The target was a GCN5-like N-acetyltransferase from Pseudomonas.

Target sequence: MDPLIAIQPPASGDAGIVSRILERSIRGGCALDHRNNPCVVEAWLRNKRCDDVSRWLADDALYLRLGWLEGKPVGVALALASGEICLCYVQPESFRRGVGRALMAAMEAILRRQGHHRAMLYSTRTACAFHEHLGYRQTGRPMRLSGLLLVPMDKLLGKSDEVCADGLVKRA

Starting minibinder: NEEEAKIAALKKKLEKLKRELEEGKIKNPILALVELRKEFLKKFLGIDDDDDDDDDDDDDDDEEMSSSAQELFDEIFSYIIQV

Here is the predicted structure of the unmutated complex.
């Protein structure tokens, strides 16, 4: 990982920063998907406001991480305890510096430690090539949602290191 | 009919979840919504994300969902965090 990149849980006061990164990333980085249609943009951002992020921070089934580049918060990723990676966004001015890859690696590591053998996500068209480079593959037909086209994708995760938690694996 | 009954049942579950969210009664609200999304996908699109490879038929008829089923799909997904 680039030594100028840090991936860390947000502090309790960081809900506004998280929401702002999401808004800037969607507005400025996802035009292929929303085509600057204000109804589509508003629907996409409706569940990503400061209040929403505060609820995410209080939910112990959600794993939220900030990505820092050169001491500045520039990216956000979120995974569910169910094995889904819900979002991964980097602000447009910080693209192609490895922050997105680092965020996804952090999400995958969390899911692997929780015993998941597979990570799944719904990808925007903007992000399909990014996910493919990380080893994700399309698993079904694209789905239309409120003016967006979402592509279901998954990736097989490696063997979990938690197998030794109980030390015993019973045969049949 | 049978589809209308499926829509009504899922819509009832969604409205119950919405009230419980407002009341603060759900420990993990996003997981609850994801389970409802999984139920919809299984019942209306034949999608089962358990470790099966291809139980679904290879039809490309653009999913013969009614407009009511599509509206419910959009509503359920609008409450879940999406990329």
């Amino acid at each position: 990982m680039d030594p100028l990149i840090a991936i860390q849980p947000p502090a309790s006061g960081d809900a506004g920063i998280v929401s702002r990164i999401l808004e800037r990333s969607i507005r400025g980085g996802c035009a292929l998907d929303h085509r600057n249609n204000p109804c589509v943009v508003e629907a996409w951002l409706r569940n990503k406001r400061c209040d929403d992020v505060s609820r995410w921070l209080a939910d112990d089934a959600l794993y939220l991480r900030l990505g820092w580049l050169e001491g500045k918060p520039v990216g956000v990723a979120l995974a569910l305890a169910s094995g889904e990676i819900c979002l991964c966004y980097v602000q447009p001015e910080s693209f192609r510096r490895g922050v997105g890859r680092a965020l996804m690696a952090a999400m995958e590591a969390i899911l692997r430690r929780q015993g998941h053998h597979r990570a799944m996500l719904y990808s925007t068209r903007t992000a399909c090539a990014f996910h493919e480079h990380l080893g994700y593959r399309q698993t079904g037909r694209p789905m239309r949602l409120s003016g967006l086209l979402l592509v279901p994708m998954d990736k097989l995760l490696g063997k979990s290191d938690e197998v030794c938690a109980d030390g015993l694996v019973k045969r049949a | 009919n049978e589809e209308e009954a499926k829509i009504a049942a899922l819509k009832k579950k969604l409205e119950k979840l919405k009230r419980e969210l407002e009341e603060g009664k759900i420990k993990n609200p996003i997981l609850a919504l994801v389970e409802l999304r999984k139920e919809f996908l299984k019942k209306f699109l034949g999608i089962d994300d358990d470790d099966d490879d291809d139980d679904d038929d290879d039809d490309d008829d653009d999913e013969e969902m009614s407009s009511s089923a599509q509206e419910l799909f959009d509503e359920i997904f609008s409450y879940i965090i999406q990329v």

Every structure and binding effect described here was computed rather than measured, so however plausible, they remain predictions.

The first mutant put alanine in place of the binder's Arg37, leucine in place of Asp49 and asparagine in place of Gln82. Arg37 had formed a salt bridge with target Glu84 and leaned on Tyr122, Gln82's backbone had hydrogen-bonded to target Lys48, and Asp49 had no lasting partner. The predicted consequence for complex formation was a large loss. No reliable binding arrangement emerged. The missing salt bridge was a plausible cause, though the three replacements could not be separated.

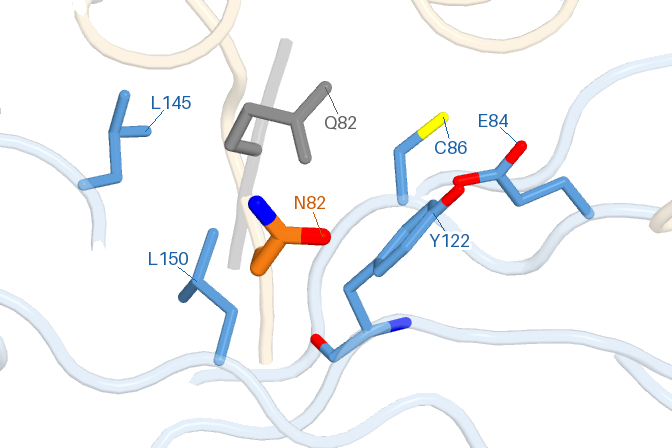
Asparagine in place of Gln82 near target Glu84, Cys86 and Tyr122, with the old side chain gray, the new one orange and target residues blue. Only one of the repeated predictions is pictured each time, with dashes for its possible hydrogen bonds; the description keeps to bonds found in a majority of the models.

Next came aspartate in place of Asn28, glutamate in place of Phe73 and lysine in place of Asp74. Asn28 had hydrogen-bonded to target Asp59 and Asp60, while Phe73 and Asp74, on the binder's third helix, had rested against target Met143 and Leu145 respectively. The computed call was much worse. Again the binder's placement was uncertain. An acid facing two aspartates and a charge facing methionine could each have contributed.

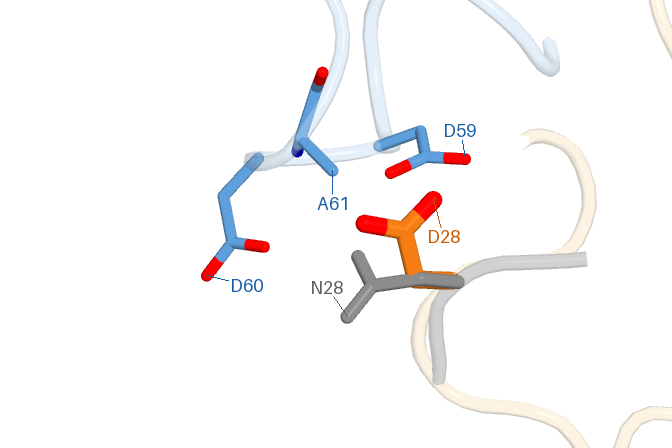
Aspartate in place of Asn28, overlaid on the earlier design's pose, with target Asp59, Asp60 and Ala61.

Valine then went in place of Asp62, which lay in the binder's long acidic loop and only grazed target Arg141. After this replacement, the binder showed a gain in predicted affinity, and the mutant became the baseline. Val62 nestled against target Pro142, Arg144 and Leu149, while neighboring Glu63 gained contacts with Arg141 and Met143 and a backbone-to-backbone hydrogen bond with Pro142. A small nonpolar side chain probably suited this greasy patch and helped settle the loop.

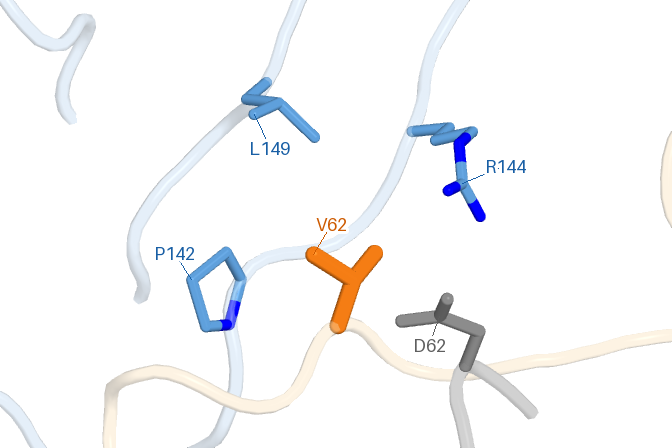
Valine in place of Asp62, with the old binder overlaid on the new pose, beside target Pro142, Arg144 and Leu149.

The following mutant had leucine in place of Ile30, glutamate in place of Asp59 and isoleucine in place of Val83. On the target, Ile30 had touched Leu62 and Leu80, Asp59 had touched Gln138, and the terminal Val83 had sat among Trp44, Tyr122, Thr124 and Leu150. The modelled effect on complex formation was negligible. Leu30 kept only Leu62, Glu59 added a backbone hydrogen bond to Gln138, and Ile83 lost some contacts but retained its backbone pairing with target Cys86. These conservative replacements apparently preserved enough of the fit.

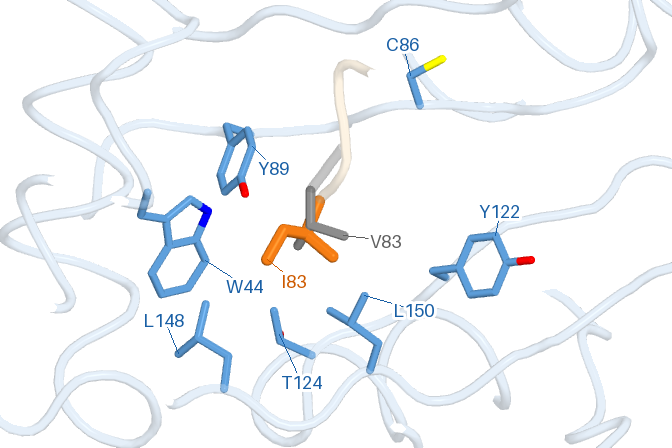
Isoleucine in place of Val83 among target Trp44, Cys86, Tyr89, Tyr122, Thr124 and Leu150.

Glutamine was tried alone in place of Phe73, whose ring had lain against target Met143. The prediction came out far worse than the baseline. Gln73 only skimmed the target, and although binder Leu41 and Phe77 picked up contact with Met143, Val62 lost Pro142 and Glu63 lost Met143. The ring likely provided a hydrophobic anchor that also steadied the nearby loop.

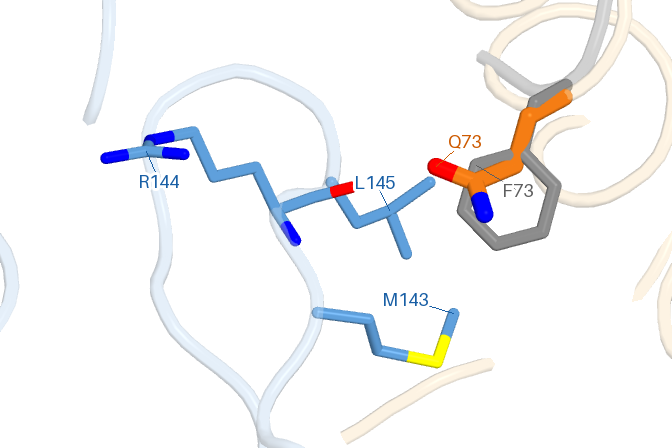
Glutamine in place of Phe73 beside target Met143, Arg144 and Leu145.

Another mutant combined phenylalanine in place of Leu41, tryptophan in place of Asp55 and glutamine in place of Asp58. The originals had only brushed the target: Leu41 at Tyr122 and Met143, Asp55 at Thr139, and Asp58 at Arg141. With these replacements, predicted affinity stayed level with the baseline. Phe41 pressed against Tyr122 and Met143, Trp55 covered target residues 138 to 140, and Gln58 found no regular partner. The added contacts did not explain the flat result.

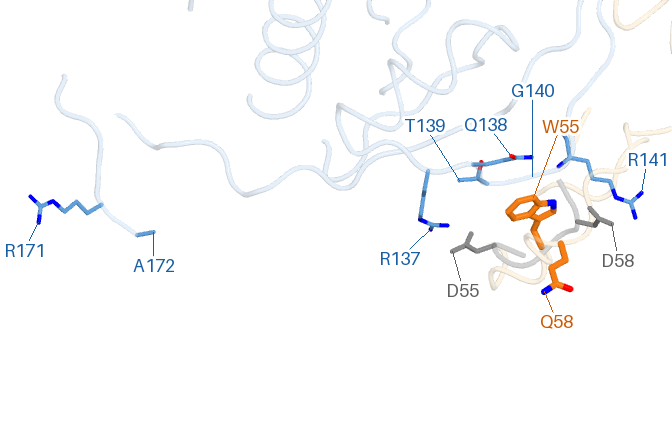
Tryptophan in place of Asp55 and glutamine in place of Asp58, along target Arg137 to Arg141.

Arginine in place of Lys27, aspartate in place of Phe73 and leucine in place of Ile81 followed. Lys27 had paired with target Asp60, Phe73 had covered Met143, and Ile81 had tucked among target Trp56, Leu78, Cys86 and Leu87. The expected consequence for binding was a large loss. The complex had no dependable arrangement. Given the glutamine result, removing the ring at 73 may have been enough, leaving the other two replacements unjudged.

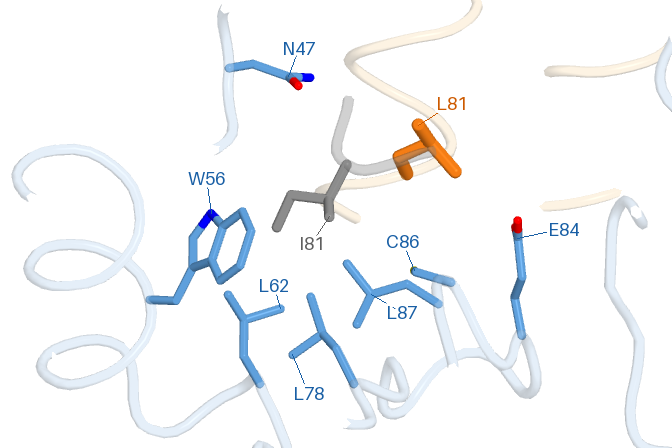
Leucine in place of Ile81 near target Trp56, Leu78, Cys86 and Leu87.

Lysine went in place of Glu63, which had rested on target Arg141 and Met143 and paired with the backbone of Pro142. The computed call was worse. Lys63 brought its positive charge close to Arg141 and lost the backbone pairing, while binder Val62 and Phe73 also shed contacts. Repulsion from the arginine probably unsettled this stretch.

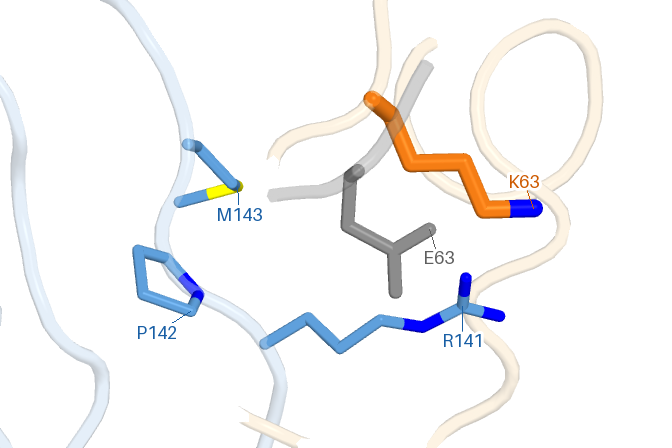
Lysine in place of Glu63 beside target Arg141, Pro142 and Met143.

The next mutant carried phenylalanine in place of Leu33, leucine in place of Asp59 and isoleucine in place of Glu63. Leu33 had made no persistent contact, Asp59 had touched target Gln138, and Glu63 had lain along target residues 141 to 143. Afterward, the binder showed higher predicted affinity, and all three replacements entered the baseline.

Phe33 still had no steady partner. Leu59 touched Gln138 and Gly140 and made a backbone hydrogen bond to Gln138, Ile63 kept the glutamate's contacts, and the backbones of binder Asp61 and Val62 now bonded to Arg141. A less acidic loop may have lain more snugly along the target, and a negative charge at 63 was evidently dispensable, but no single replacement could take the credit.

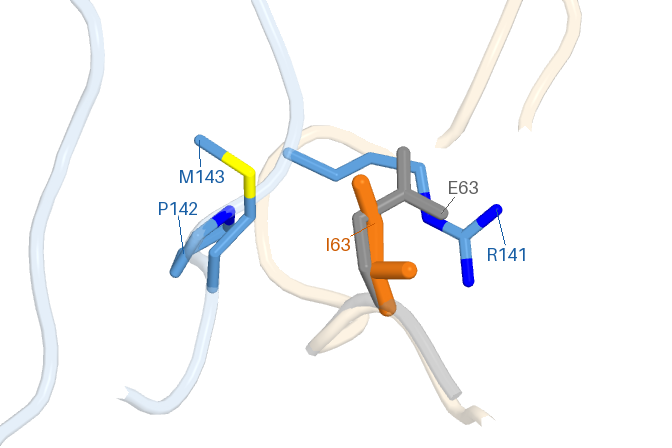
Isoleucine in place of Glu63 beside target Arg141, Pro142 and Met143.

Then came isoleucine in place of Asp49, glutamine in place of Asp52 and methionine in place of Leu59. Asp49 had been in faint contact with target Arg118, Asp52 had no fixed partner, and Leu59 had rested on Gln138 and Gly140. The predicted effect on complex formation was about nil. Ile49 gained a backbone hydrogen bond to Arg118 and contact with target Met120, Gln52 grazed Arg118, and Met59 kept only its backbone bond. Small gains and losses may have cancelled.

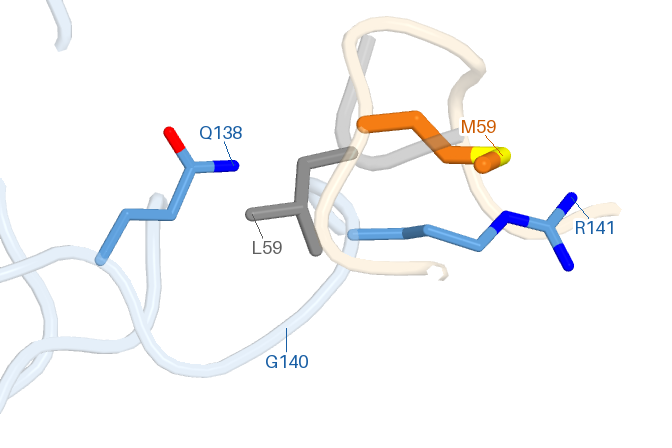
Methionine in place of Leu59 near target Gln138, Gly140 and Arg141.

Histidine in place of Asn28, glutamate in place of Asp49 and proline in place of Ile81 were tested together. Asn28 had bonded to target Asp59 and Asp60, Asp49 had skimmed Arg118, and Ile81 had filled the hydrophobic site around Trp56. The modelled call was better, and this mutant became the baseline.

His28 kept the bond to Asp59, while Pro81 retained only Trp56. Glu49 made a backbone hydrogen bond to Arg118, lay against Met120 and hydrogen-bonded to Tyr122, and binder Gln82 also gained contact with Tyr122. Glutamate's longer reach might have helped, as might a tail stiffened by proline, but neither was tested alone.

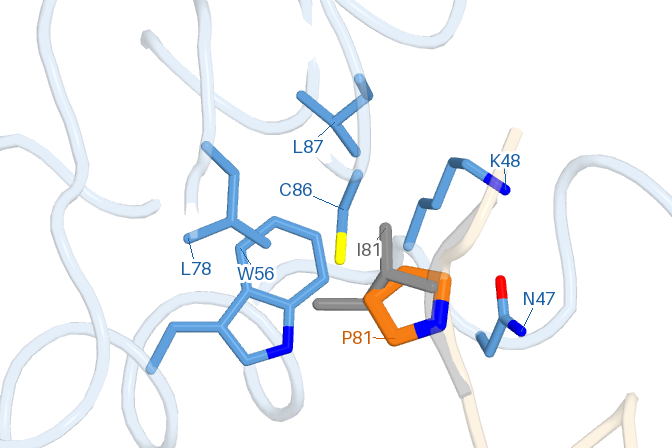
Proline in place of Ile81 near target Asn47, Trp56, Leu78, Cys86 and Leu87.

Arginine was put in place of Leu59, which had touched target Gln138 and Gly140. After this replacement, the binder's expected affinity roughly matched the baseline's. Arg59 gave up that packing but kept the backbone hydrogen bond to Gln138, suggesting that the side chain mattered little here.

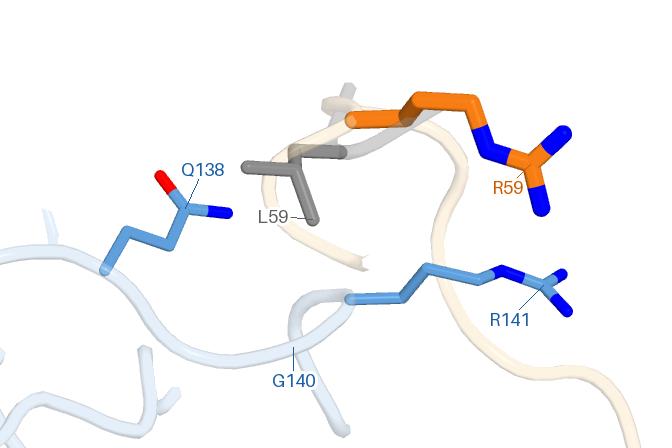
Arginine in place of Leu59 near target Gln138, Gly140 and Arg141.

A further mutant had arginine in place of Lys27, asparagine in place of Asp51 and proline in place of Asp74. Lys27 and Asp51 now only brushed target Asp59 and Arg118 respectively, whereas Asp74 touched Leu145 and hydrogen-bonded to the backbone of Ser146. The predicted consequence for complex formation was a steep loss. The binder shifted, none of the new residues made firm contact, and Phe73 left Met143. Proline lacks the backbone hydrogen a helix needs, so distortion of the third helix was the likeliest explanation.

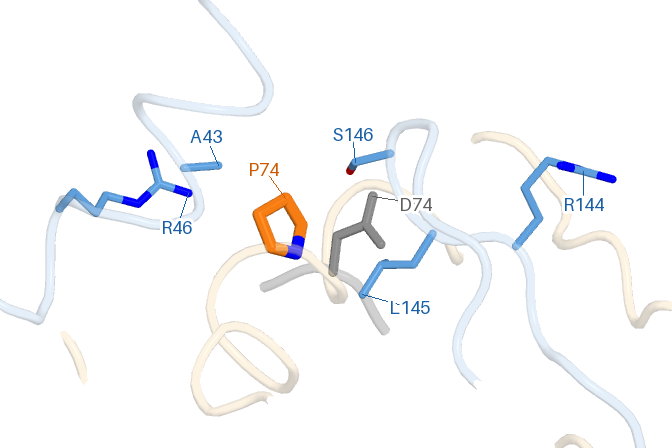
Proline in place of Asp74 near target Ala43, Arg46, Leu145 and Ser146.

Glutamine in place of Leu59, lysine in place of Phe73 and tyrosine in place of Pro81 came next. On the target, Leu59 had touched Gln138 and Gly140, Phe73 had covered Met143 and Leu145, and Pro81 had met Trp56. The computed verdict was worse. Gln59 kept its backbone bond, and Tyr81 reached target Asn47, Asp52 and Trp56, but binder Ile80 lost its bond to Asn47. Lys73 dropped Leu145 while still touching Met143 and bonding to Arg144's backbone. Its long carbon chain may have been only a partial substitute for the ring.

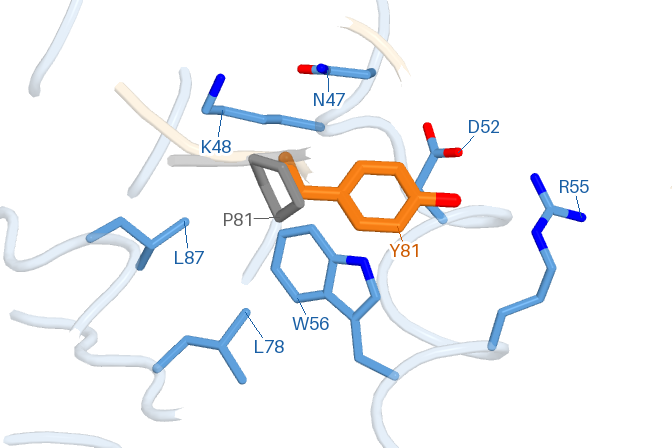
Tyrosine in place of Pro81 near target Asn47, Asp52 and Trp56.

Another combination put glycine in place of Leu31, serine in place of Asp61 and asparagine in place of Asp74. Leu31 had touched target Ala61 and Leu80, Asp61's backbone had bonded to Arg141, and Asp74 had engaged Leu145 and Ser146. With these changes, modelled affinity remained about even with the baseline. Gly31 lost its contacts, Ser61 added a hydrogen bond to Arg141, and Asn74 kept only Leu145. Either the lost contacts were minor or serine offset them.

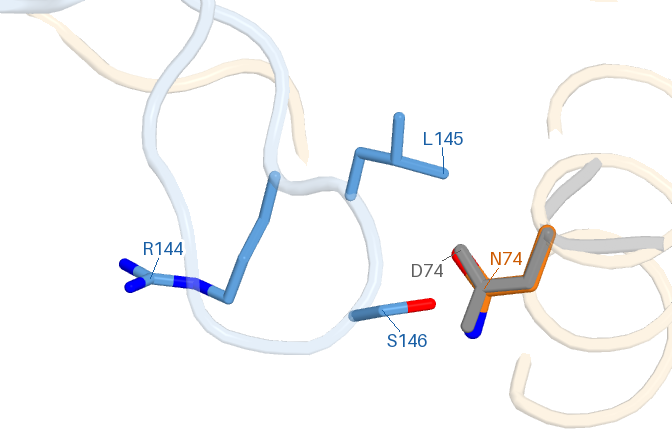
Asparagine in place of Asp74 beside target Arg144, Leu145 and Ser146.

Serine was then tried alone in place of Asp61, the residue whose backbone bonded to target Arg141. It made no appreciable difference to predicted binding. The backbone bond survived and the extra hydrogen bond reappeared. Serine had therefore probably not been masking a loss at positions 31 and 74.

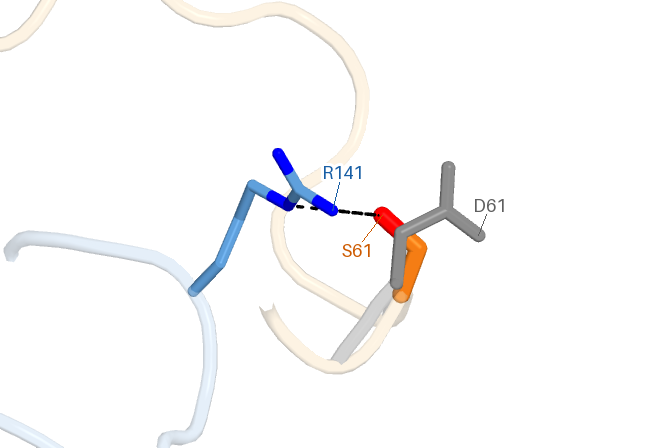
Serine in place of Asp61 beside target Arg141.

Tyrosine in place of Leu31, isoleucine in place of Leu41 and histidine in place of Gln82 were also combined. Leu31 had rested on target Ala61 and Leu80, Leu41 had grazed Tyr122 and Met143, and Gln82 had leaned on Tyr122. The predicted call was worse. Tyr31 moved to target Ser82, Ile41 stayed marginal, and His82 left Tyr122 for glancing contacts. Binder Ile30 also lost Leu80, and Val83 lost its bond to Lys48. Crowding at 31 or a disturbed tail could have been responsible.

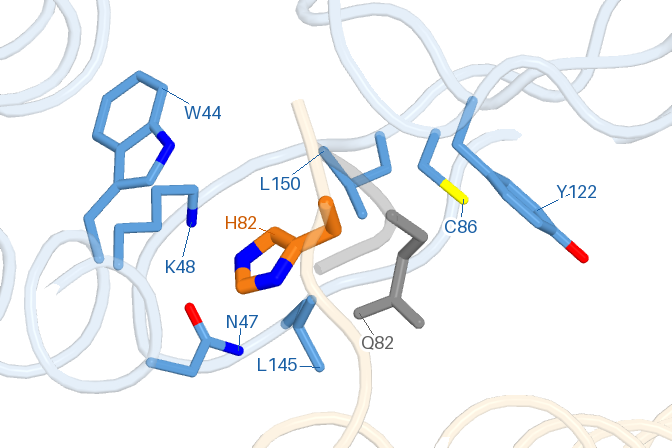
Histidine in place of Gln82 near target Lys48, Cys86, Tyr122 and Leu145.

The best design overall was the baseline carrying His28, Phe33, Glu49, Leu59, Val62, Ile63 and Pro81. It was predicted to bind far better than the starting design, with a confidently modelled interface.

Final sequence: NEEEAKIAALKKKLEKLKRELEEGKIKHPILAFVELRKEFLKKFLGIDEDDDDDDDDDLDDVIEMSSSAQELFDEIFSYIPQV

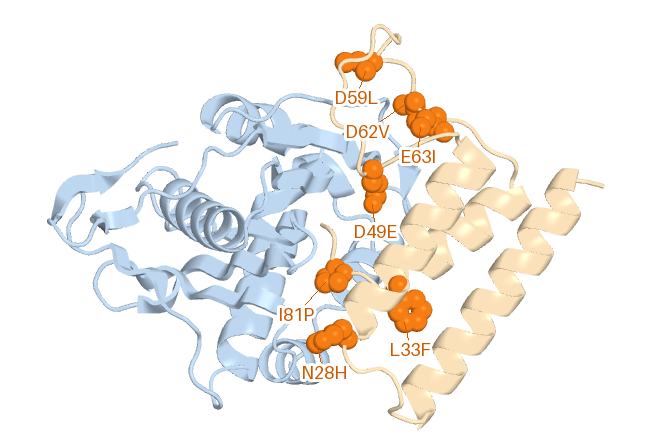
The whole final complex, with the target pale blue, the binder pale orange and side chains that differ from the start as orange spheres.

For this target, the predictions favor hydrophobic cover from Pro142 to Leu149. The clearest evidence supports binder Phe73 against target Met143 and Leu145, and a small nonpolar residue such as Val62 against Pro142 and Leu149. Isoleucine suited position 63, while positions 59 and 61 bonded through their backbones and tolerated different side chains.

With less direct support, the models favor keeping binder Arg37 opposite target Glu84, Glu49 reaching Tyr122, and a neutral hydrogen-bonding residue at 28 facing target Asp59. They also retain a tail with Pro81 against Trp56 and valine or isoleucine at 83, touching Trp44 and Leu150 and pairing with Cys86's backbone. They disfavor polar or charged residues at 73, a positive charge at 63 beside Arg141, and probably proline at 74 within the helix.